A nanobody against a cyanobacterial restriction endonuclease domain-containing protein

The surface covered by this nanobody, on a restriction endonuclease domain-containing protein from Cyanobacteriota, consisted mainly of a helical face mixing hydrophobic and polar side chains, a loop with exposed backbone, and the amino terminus. All structures here were computed, and each reported effect rests on a model's assessment of the predicted interface, not on measurement.

Target sequence: MLLTATDAGQIALEFLMVDWNISEYDREWFTIFNSRLIGECWYIVELGVAGFPDRWFIQVYDTGACDPDYTFISPIRGSDGYVDLIDLPQLVAEVLVSERNSR

Starting nanobody, numbered sequentially along the chain: EVQLVESGGGLVQPGRSLTLSCAASGFPASKYWVGWYRQAPGKQRELVAAIFGSFTIYADSVKGRFTISRDNAKNSIYLQMNSLRPEDTALYYCAKAATPSGGVGYPEAAGYWGQGTQVTVSS

This is the structural model for those sequences.
């Protein structure tokens, strides 16, 4: 099965939404910033939340599989508090809290 | 225990429609790649359609004619098959990825299979 970079971006987004049980209504807060073919058979997808510096980098294979050990990078540390998140939907904020704390 | 039970197969004339159903139990179908494969006599098992979250994919031979969907409340996956052709004749299997991060792009990537439902398209 042949997957495009656009397909890989959507698959990575679906993986993150399913992994965190994000509702269809909250998924609009997440943005696919980039999807780039790296080898012959996988893509790196960059995802984020609009207006926030946090980024997910998720590896997607041409089988539709995602690497569950993705990279999360944020300049905001868990120790810096969470006041920047107060206007987000509760579950979106909880995802960012959890990801920032796991660093 | 993971189970996948297919139903809805039958004998139909070319140009007609069928809906296949896959009742899933032992896992939440919304959390995994789930798909339909088919195997015609003497041929390799091939992916027909698959769904993961809201994302769907289709084999080129069925695009525009077949639609995969999922009902989360019933934990069931459906394949609406329209404009059936004799070359769609096959044993149709429901399959599930082994893990939530796994795919179903190849038969070997699927972790669990149903027993299949026969679709025969003939005059």

At the start, the binder's CDR2 lay along the helix, with Phe52 against target Glu14, Phe15 and Val18, and Phe55 against target Asp7, Gln10, Ile11 and Glu14. Trp33 of CDR1 bridged helix and loop, while CDR3 made backbone hydrogen bonds to target Thr63 and Cys66.

In round 1, the binder bearing I57Y and P100R was predicted to outperform the starting design by far, and became the current lead. In CDR2, Ile57 had touched only target Met1. Tyr57 kept that contact, reached Leu3 and hydrogen-bonded to the Leu2 backbone. In CDR3, Pro100 had grazed target Phe15, whereas Arg100 bonded to the backbone of Val18. Binder Trp33 also gained target Met1, and binder Phe55 lost target Glu14. Both new side chains offer longer reach and a hydrogen-bond donor, but their contributions could not be separated.

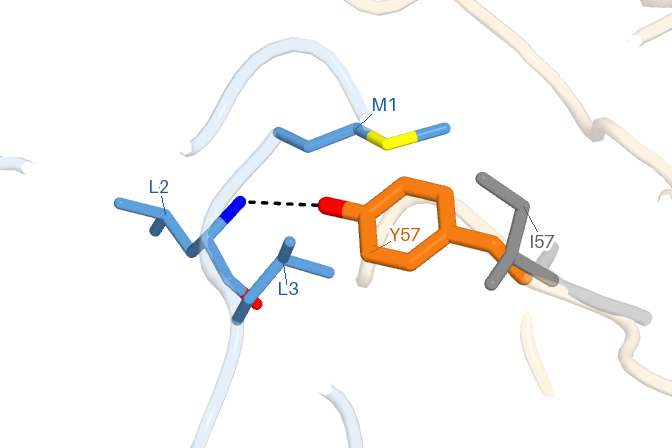
I57Y beside target Met1, Leu2 and Leu3, with the old side chain gray, the new one orange and target residues blue. Here and below, any dashes link polar atoms that lie close in one sampled model; some don't hold up in repeat predictions, and the text doesn't count them.

In round 2, G103I appeared to impair predicted binding severely. Gly103 of CDR3 had skimmed target Thr63, Gly64 and Ala65, and the variant could not be placed reliably. A branched side chain may have lacked room there, or the turn may have needed glycine's flexibility.

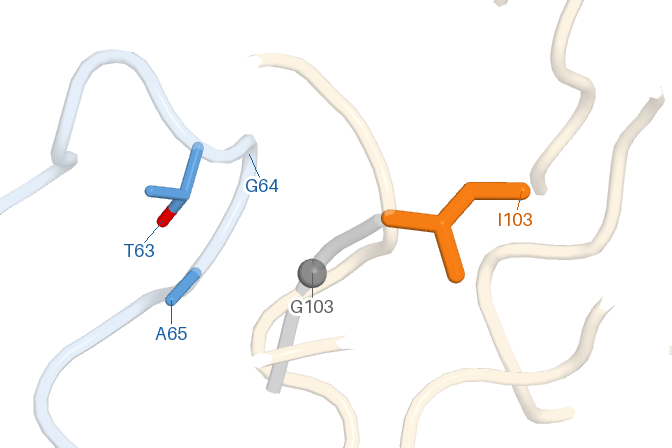
G103I laid onto the earlier pose, with target Thr63, Gly64 and Ala65.

In round 3 simulations, the variant with K31F and W33H was predicted to bind far less favorably than the current lead. In CDR1, Lys31 had rested on target Val18, while Trp33 had covered target Met1, Ile11 and Gly64 and bonded to the Gly64 backbone. No dependable pose emerged. Histidine may have been too small and polar to bridge helix and loop, though either substitution could have been responsible.

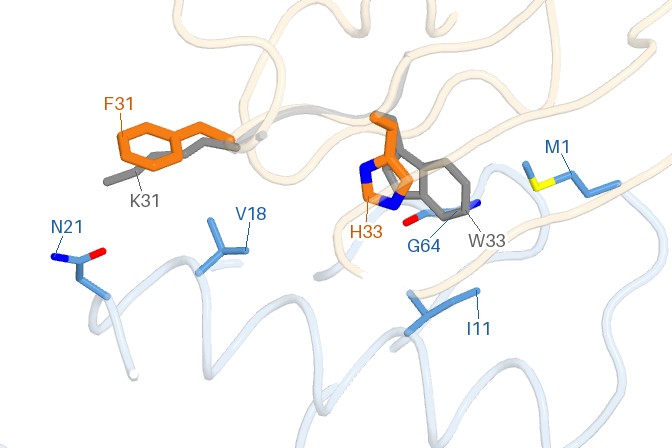
W33H and K31F laid onto the earlier pose, with target Met1, Ile11, Val18, Asn21 and Gly64.

With F55D and S101T in round 4, affinity was estimated to be far lower than that of the current lead. Binder Phe55 had lain across target Asp7, Gln10 and Ile11, and Ser101 of CDR3 had fitted against target Phe15 and Pro68. The variant's position was uncertain. Aspartate might have repelled target Asp7, and threonine's extra methyl might have crowded a snug site.

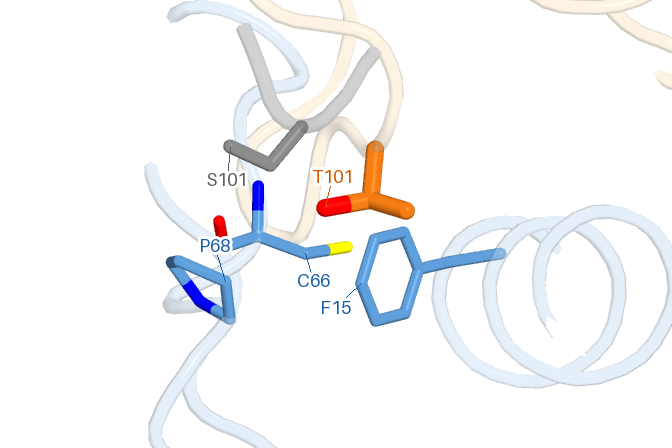
S101T laid onto the earlier pose, with target Phe15, Cys66 and Pro68.

The binder bearing Y57T, in round 5, was predicted to fall far short of the current lead, and it found no settled position. Threonine was probably too short to reproduce tyrosine's packing against target Met1 and Leu3 or its bond to the Leu2 backbone. This single substitution suggested that the lead depended heavily on Tyr57.

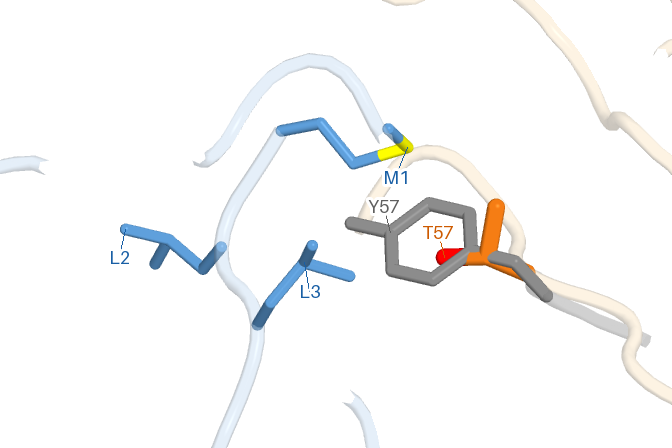
Y57T with target Met1, Leu2 and Leu3.

In round 6, K31M with S54F appeared to weaken modelled binding greatly. Binder Met31 touched target Val18 as lysine had. In CDR2, Phe54 kept the backbone hydrogen bond to target Glu14, but replaced serine's side-chain bond to it with packing against Glu14 and Glu24. A hydroxyl plausibly suited this acidic patch better than a ring, although losing the lysine's charge may also have mattered.

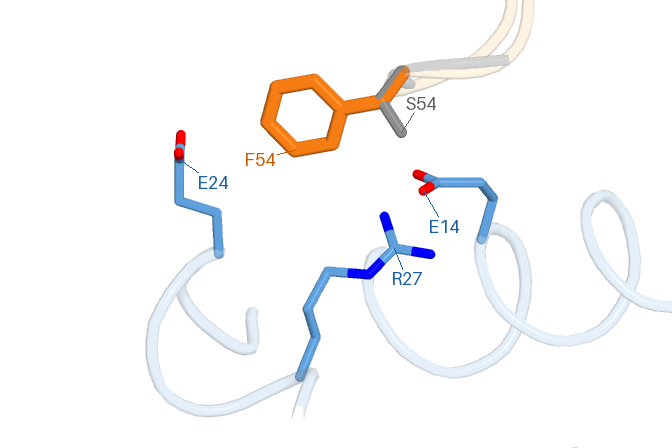
S54F with target Glu14, Glu24 and Arg27.

Simulated in round 7, the variant with F55Y and Y57L was computed to bind much less favorably than the current lead. Its contacts could not be trusted. Leucine lacks the hydroxyl with which Tyr57 could bond to target Leu2, while Tyr55 added one to a ring that had lain against target Asp7, Gln10 and Ile11. Either change could have been costly.

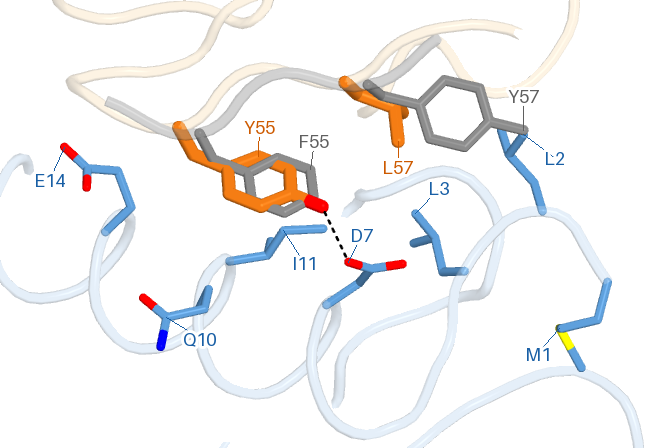
F55Y and Y57L with target Met1 to Leu3, Asp7, Gln10, Ile11 and Glu14.

For G53R with F55M in round 8, estimated affinity was far below that of the current lead. Gly53 of CDR2 had just brushed target Glu14, and the variant had no convincing placement. Arginine may have been too bulky despite its complementary charge, and methionine gave up the flat ring that had covered the helix.

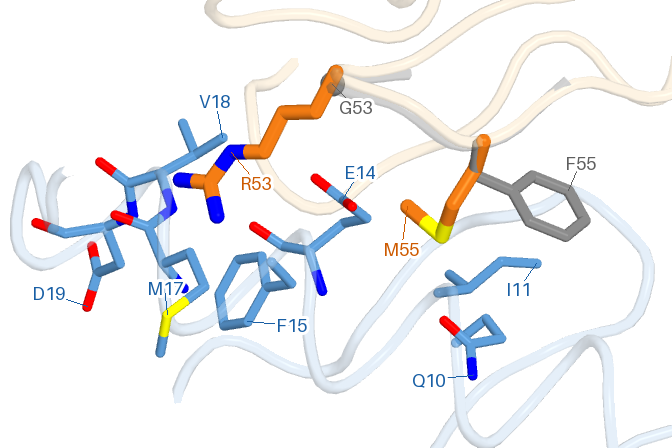
F55M and G53R laid onto the earlier pose, with target residues including Gln10, Ile11, Glu14 and Val18.

In round 9, the binder bearing G102Y was predicted to underperform the current lead by a wide margin. Gly102 of CDR3 had made only glancing contact with target Ala65. The variant's pose was unresolved, perhaps because a large ring disturbed the neighboring backbone pairing.

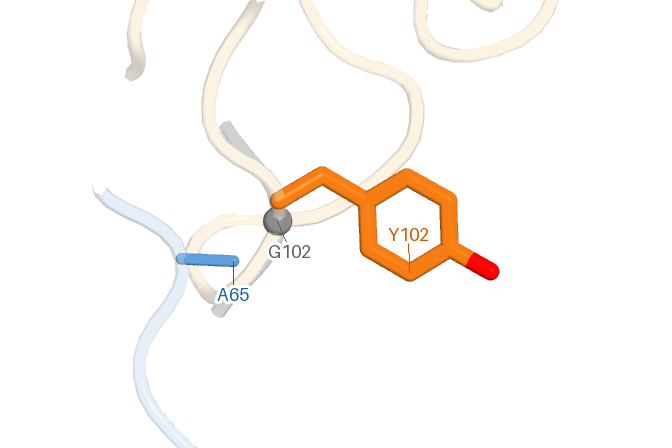
G102Y with target Ala65.

G53K, in round 10, appeared to damage predicted binding badly. No reliable complex formed, so there was no evidence of a salt bridge to nearby target Glu14. Together with the arginine variant, this suggested that binder position 53 had little room for a long side chain.

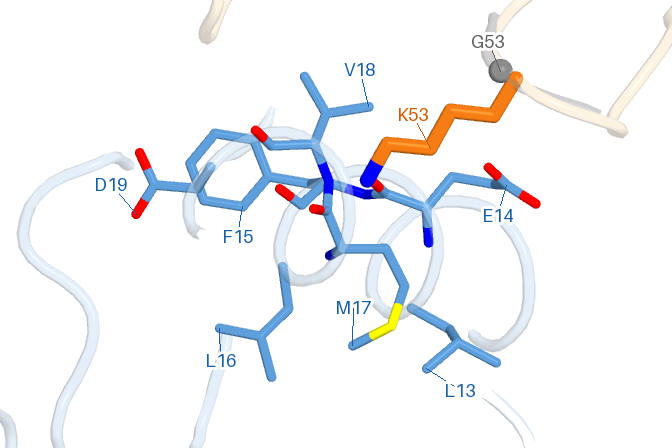
G53K laid onto the earlier pose, with target Leu13 through Asp19.

In simulations for round 11, the S101I variant was predicted to bind far less favorably than the current lead. Binder Ile101 still touched target Phe15 and Pro68, but the backbone-to-backbone hydrogen bond with target Cys66 was gone. Branching close to the main chain may have pushed the backbones apart, which would also fit the earlier threonine variant.

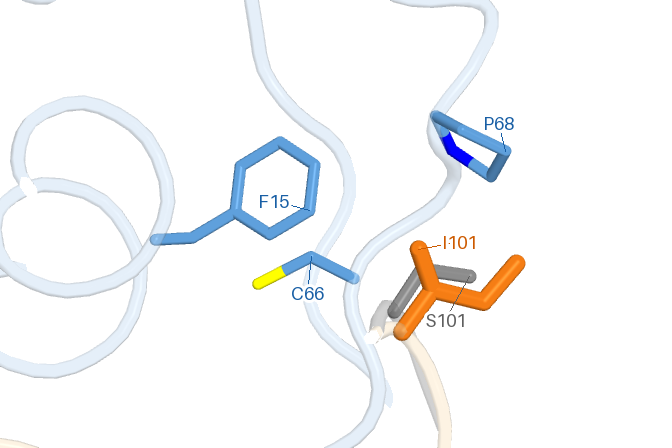
S101I with target Phe15, Cys66 and Pro68.

The affinity of the round 12 variant, S30E with V104Y, was estimated to be much lower than that of the current lead. Ser30 of CDR1 had scarcely reached target Val18, and Val104 of CDR3 had paired its backbone with that of target Thr63. Tyrosine might have upset that pairing, but without a credible pose the cause stayed open.

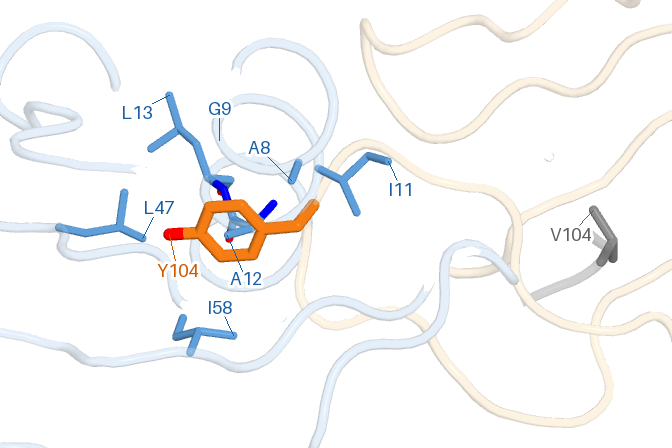
V104Y laid onto the earlier pose, with target residues including Ala8, Ile11, Ala12 and Ile58.

In round 13, the binder bearing Y57I and Y106H was computed to perform far worse than the current lead, and its placement was doubtful. Restoring Ile57 removed the side chain that had bonded to target Leu2. Tyr106 of CDR3 had leaned on target Thr63 and hydrogen-bonded to Asp62, which the shorter histidine might not have reached.

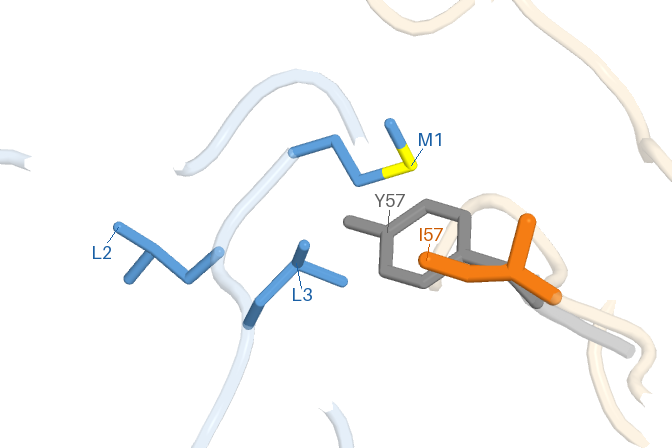
Y57I with target Met1, Leu2 and Leu3.

In round 14, G102H with V104Y appeared to reduce predicted binding sharply, leaving no well-defined pose. Both put rings into the stretch of CDR3 that had run past target Ala65 and bonded to Thr63. Crowding was again plausible, though it could not be assigned to either position.

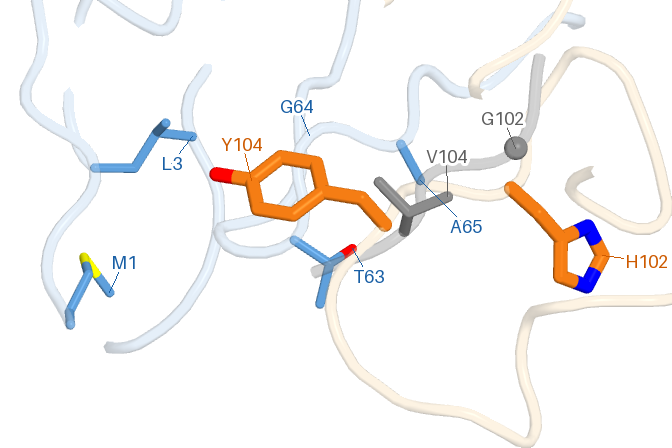
V104Y and G102H with target Met1, Leu3, Thr63, Gly64 and Ala65.

In round 15 simulations, the variant with G102A and G105L was predicted to bind more favorably than the current lead, and both substitutions were carried forward. Binder Ala102 only grazed target Ala65, as glycine had. Binder Leu105 kept the backbone bond to target Thr63 and added packing against Leu3, Thr63 and Gly64, while binder Trp33 and framework Leu47 lost touch with target Met1. The leucine's hydrophobic contact seemed the likelier source of the gain, but it was not tested alone.

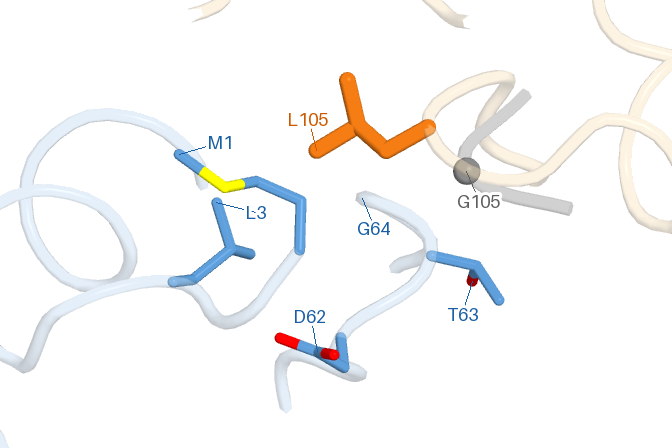
G105L with target Met1, Leu3, Asp62, Thr63 and Gly64.

In round 16, the T99D variant's affinity was estimated to be higher than that of the current lead, which it replaced. Neither threonine nor aspartate at this CDR3 position touched the target consistently, and binder Leu105 lost its contact with target Gly64. The contacts did not explain the gain.

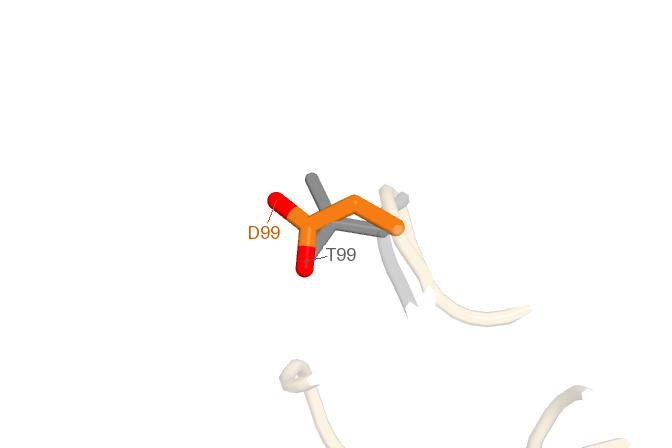
T99D, with no target residue close enough to be drawn.

The binder bearing W33F, in round 17, was predicted to perform about like the current lead, so tryptophan stayed. Phe33 kept the packing against target Ile11 and Gly64 but lost the hydrogen bond to the Gly64 backbone. Meanwhile, binder Phe52 gained target Ile11, and binder Leu105 regained target Gly64. Either the bond contributed little or the added packing made up for it.

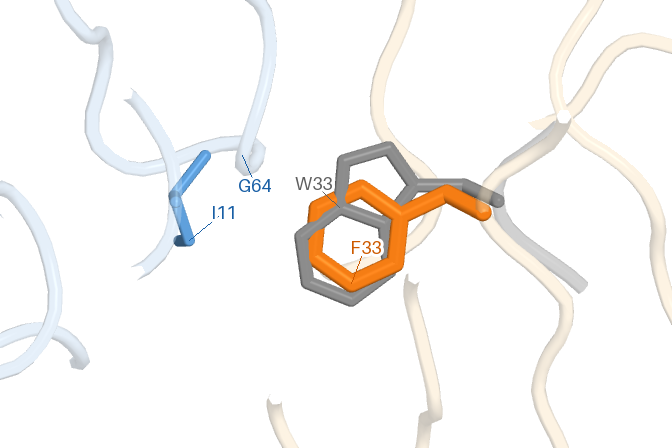
W33F with target Ile11 and Gly64.

In round 18, V104H appeared to impair modelled binding heavily. Binder His104 lost valine's backbone bond to target Thr63 and hardly touched that residue. The binder also lost the bonds from Leu105 to target Thr63 and from Trp33 to target Gly64, along with Ser101's packing against target Phe15. Valine had probably helped hold CDR3 in the shape that these contacts required.

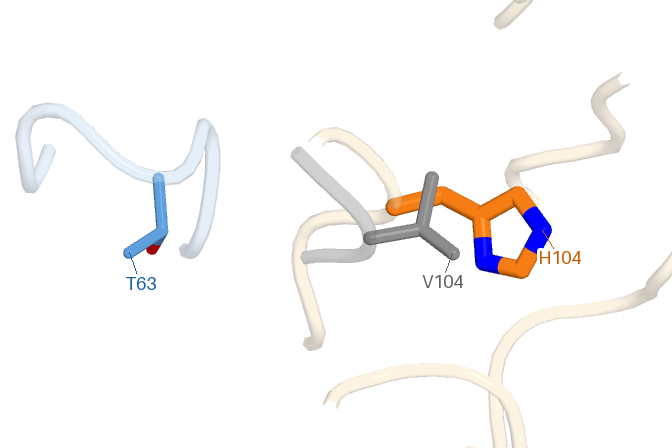
V104H with target Thr63.

The best design overall carried I57Y, T99D, P100R, G102A and G105L. It was predicted to bind far better than the starting nanobody, with a confidently modelled interface.

Final sequence: EVQLVESGGGLVQPGRSLTLSCAASGFPASKYWVGWYRQAPGKQRELVAAIFGSFTYYADSVKGRFTISRDNAKNSIYLQMNSLRPEDTALYYCAKAADRSAGVLYPEAAGYWGQGTQVTVSS

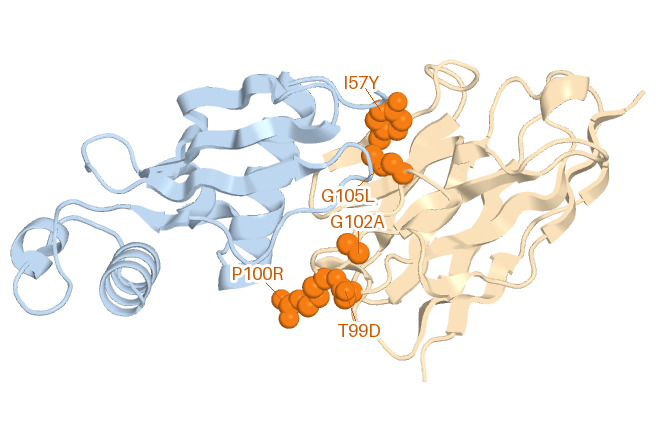
The whole final complex, with the target pale blue, the binder pale orange and side chains that differ from the start as orange spheres.

Over the target's helix, the predictions favored a binder with aromatic rings: Phe52 against target Glu14 and Phe15, Phe55 against target Asp7, Gln10 and Ile11, and tryptophan or phenylalanine at 33 between target Ile11 and Gly64. A small hydroxyl at binder position 54 suited target Glu14, and tyrosine at 57 suited target Leu2 and Leu3. The case for Tyr57 was the most direct, since Phe52 was never varied and positions 54 and 55 changed only alongside others.

Along the target's loop, the predictions favored a CDR3 that kept its backbone pairing, with a small Ser101 at target Cys66, and Val104 and a hydrophobic Leu105 at target Thr63. Binder Tyr106 added a hydrogen bond to target Asp62. Asp99 was favored in the binder for unclear reasons, and Arg100 was retained without a steady contact in the final complex. The substitutions to avoid, on this computed evidence, were long basic residues at binder position 53, smaller replacements for Tyr57, and bulkier residues from 101 to 104, where only the modest step to Ala102 was accommodated.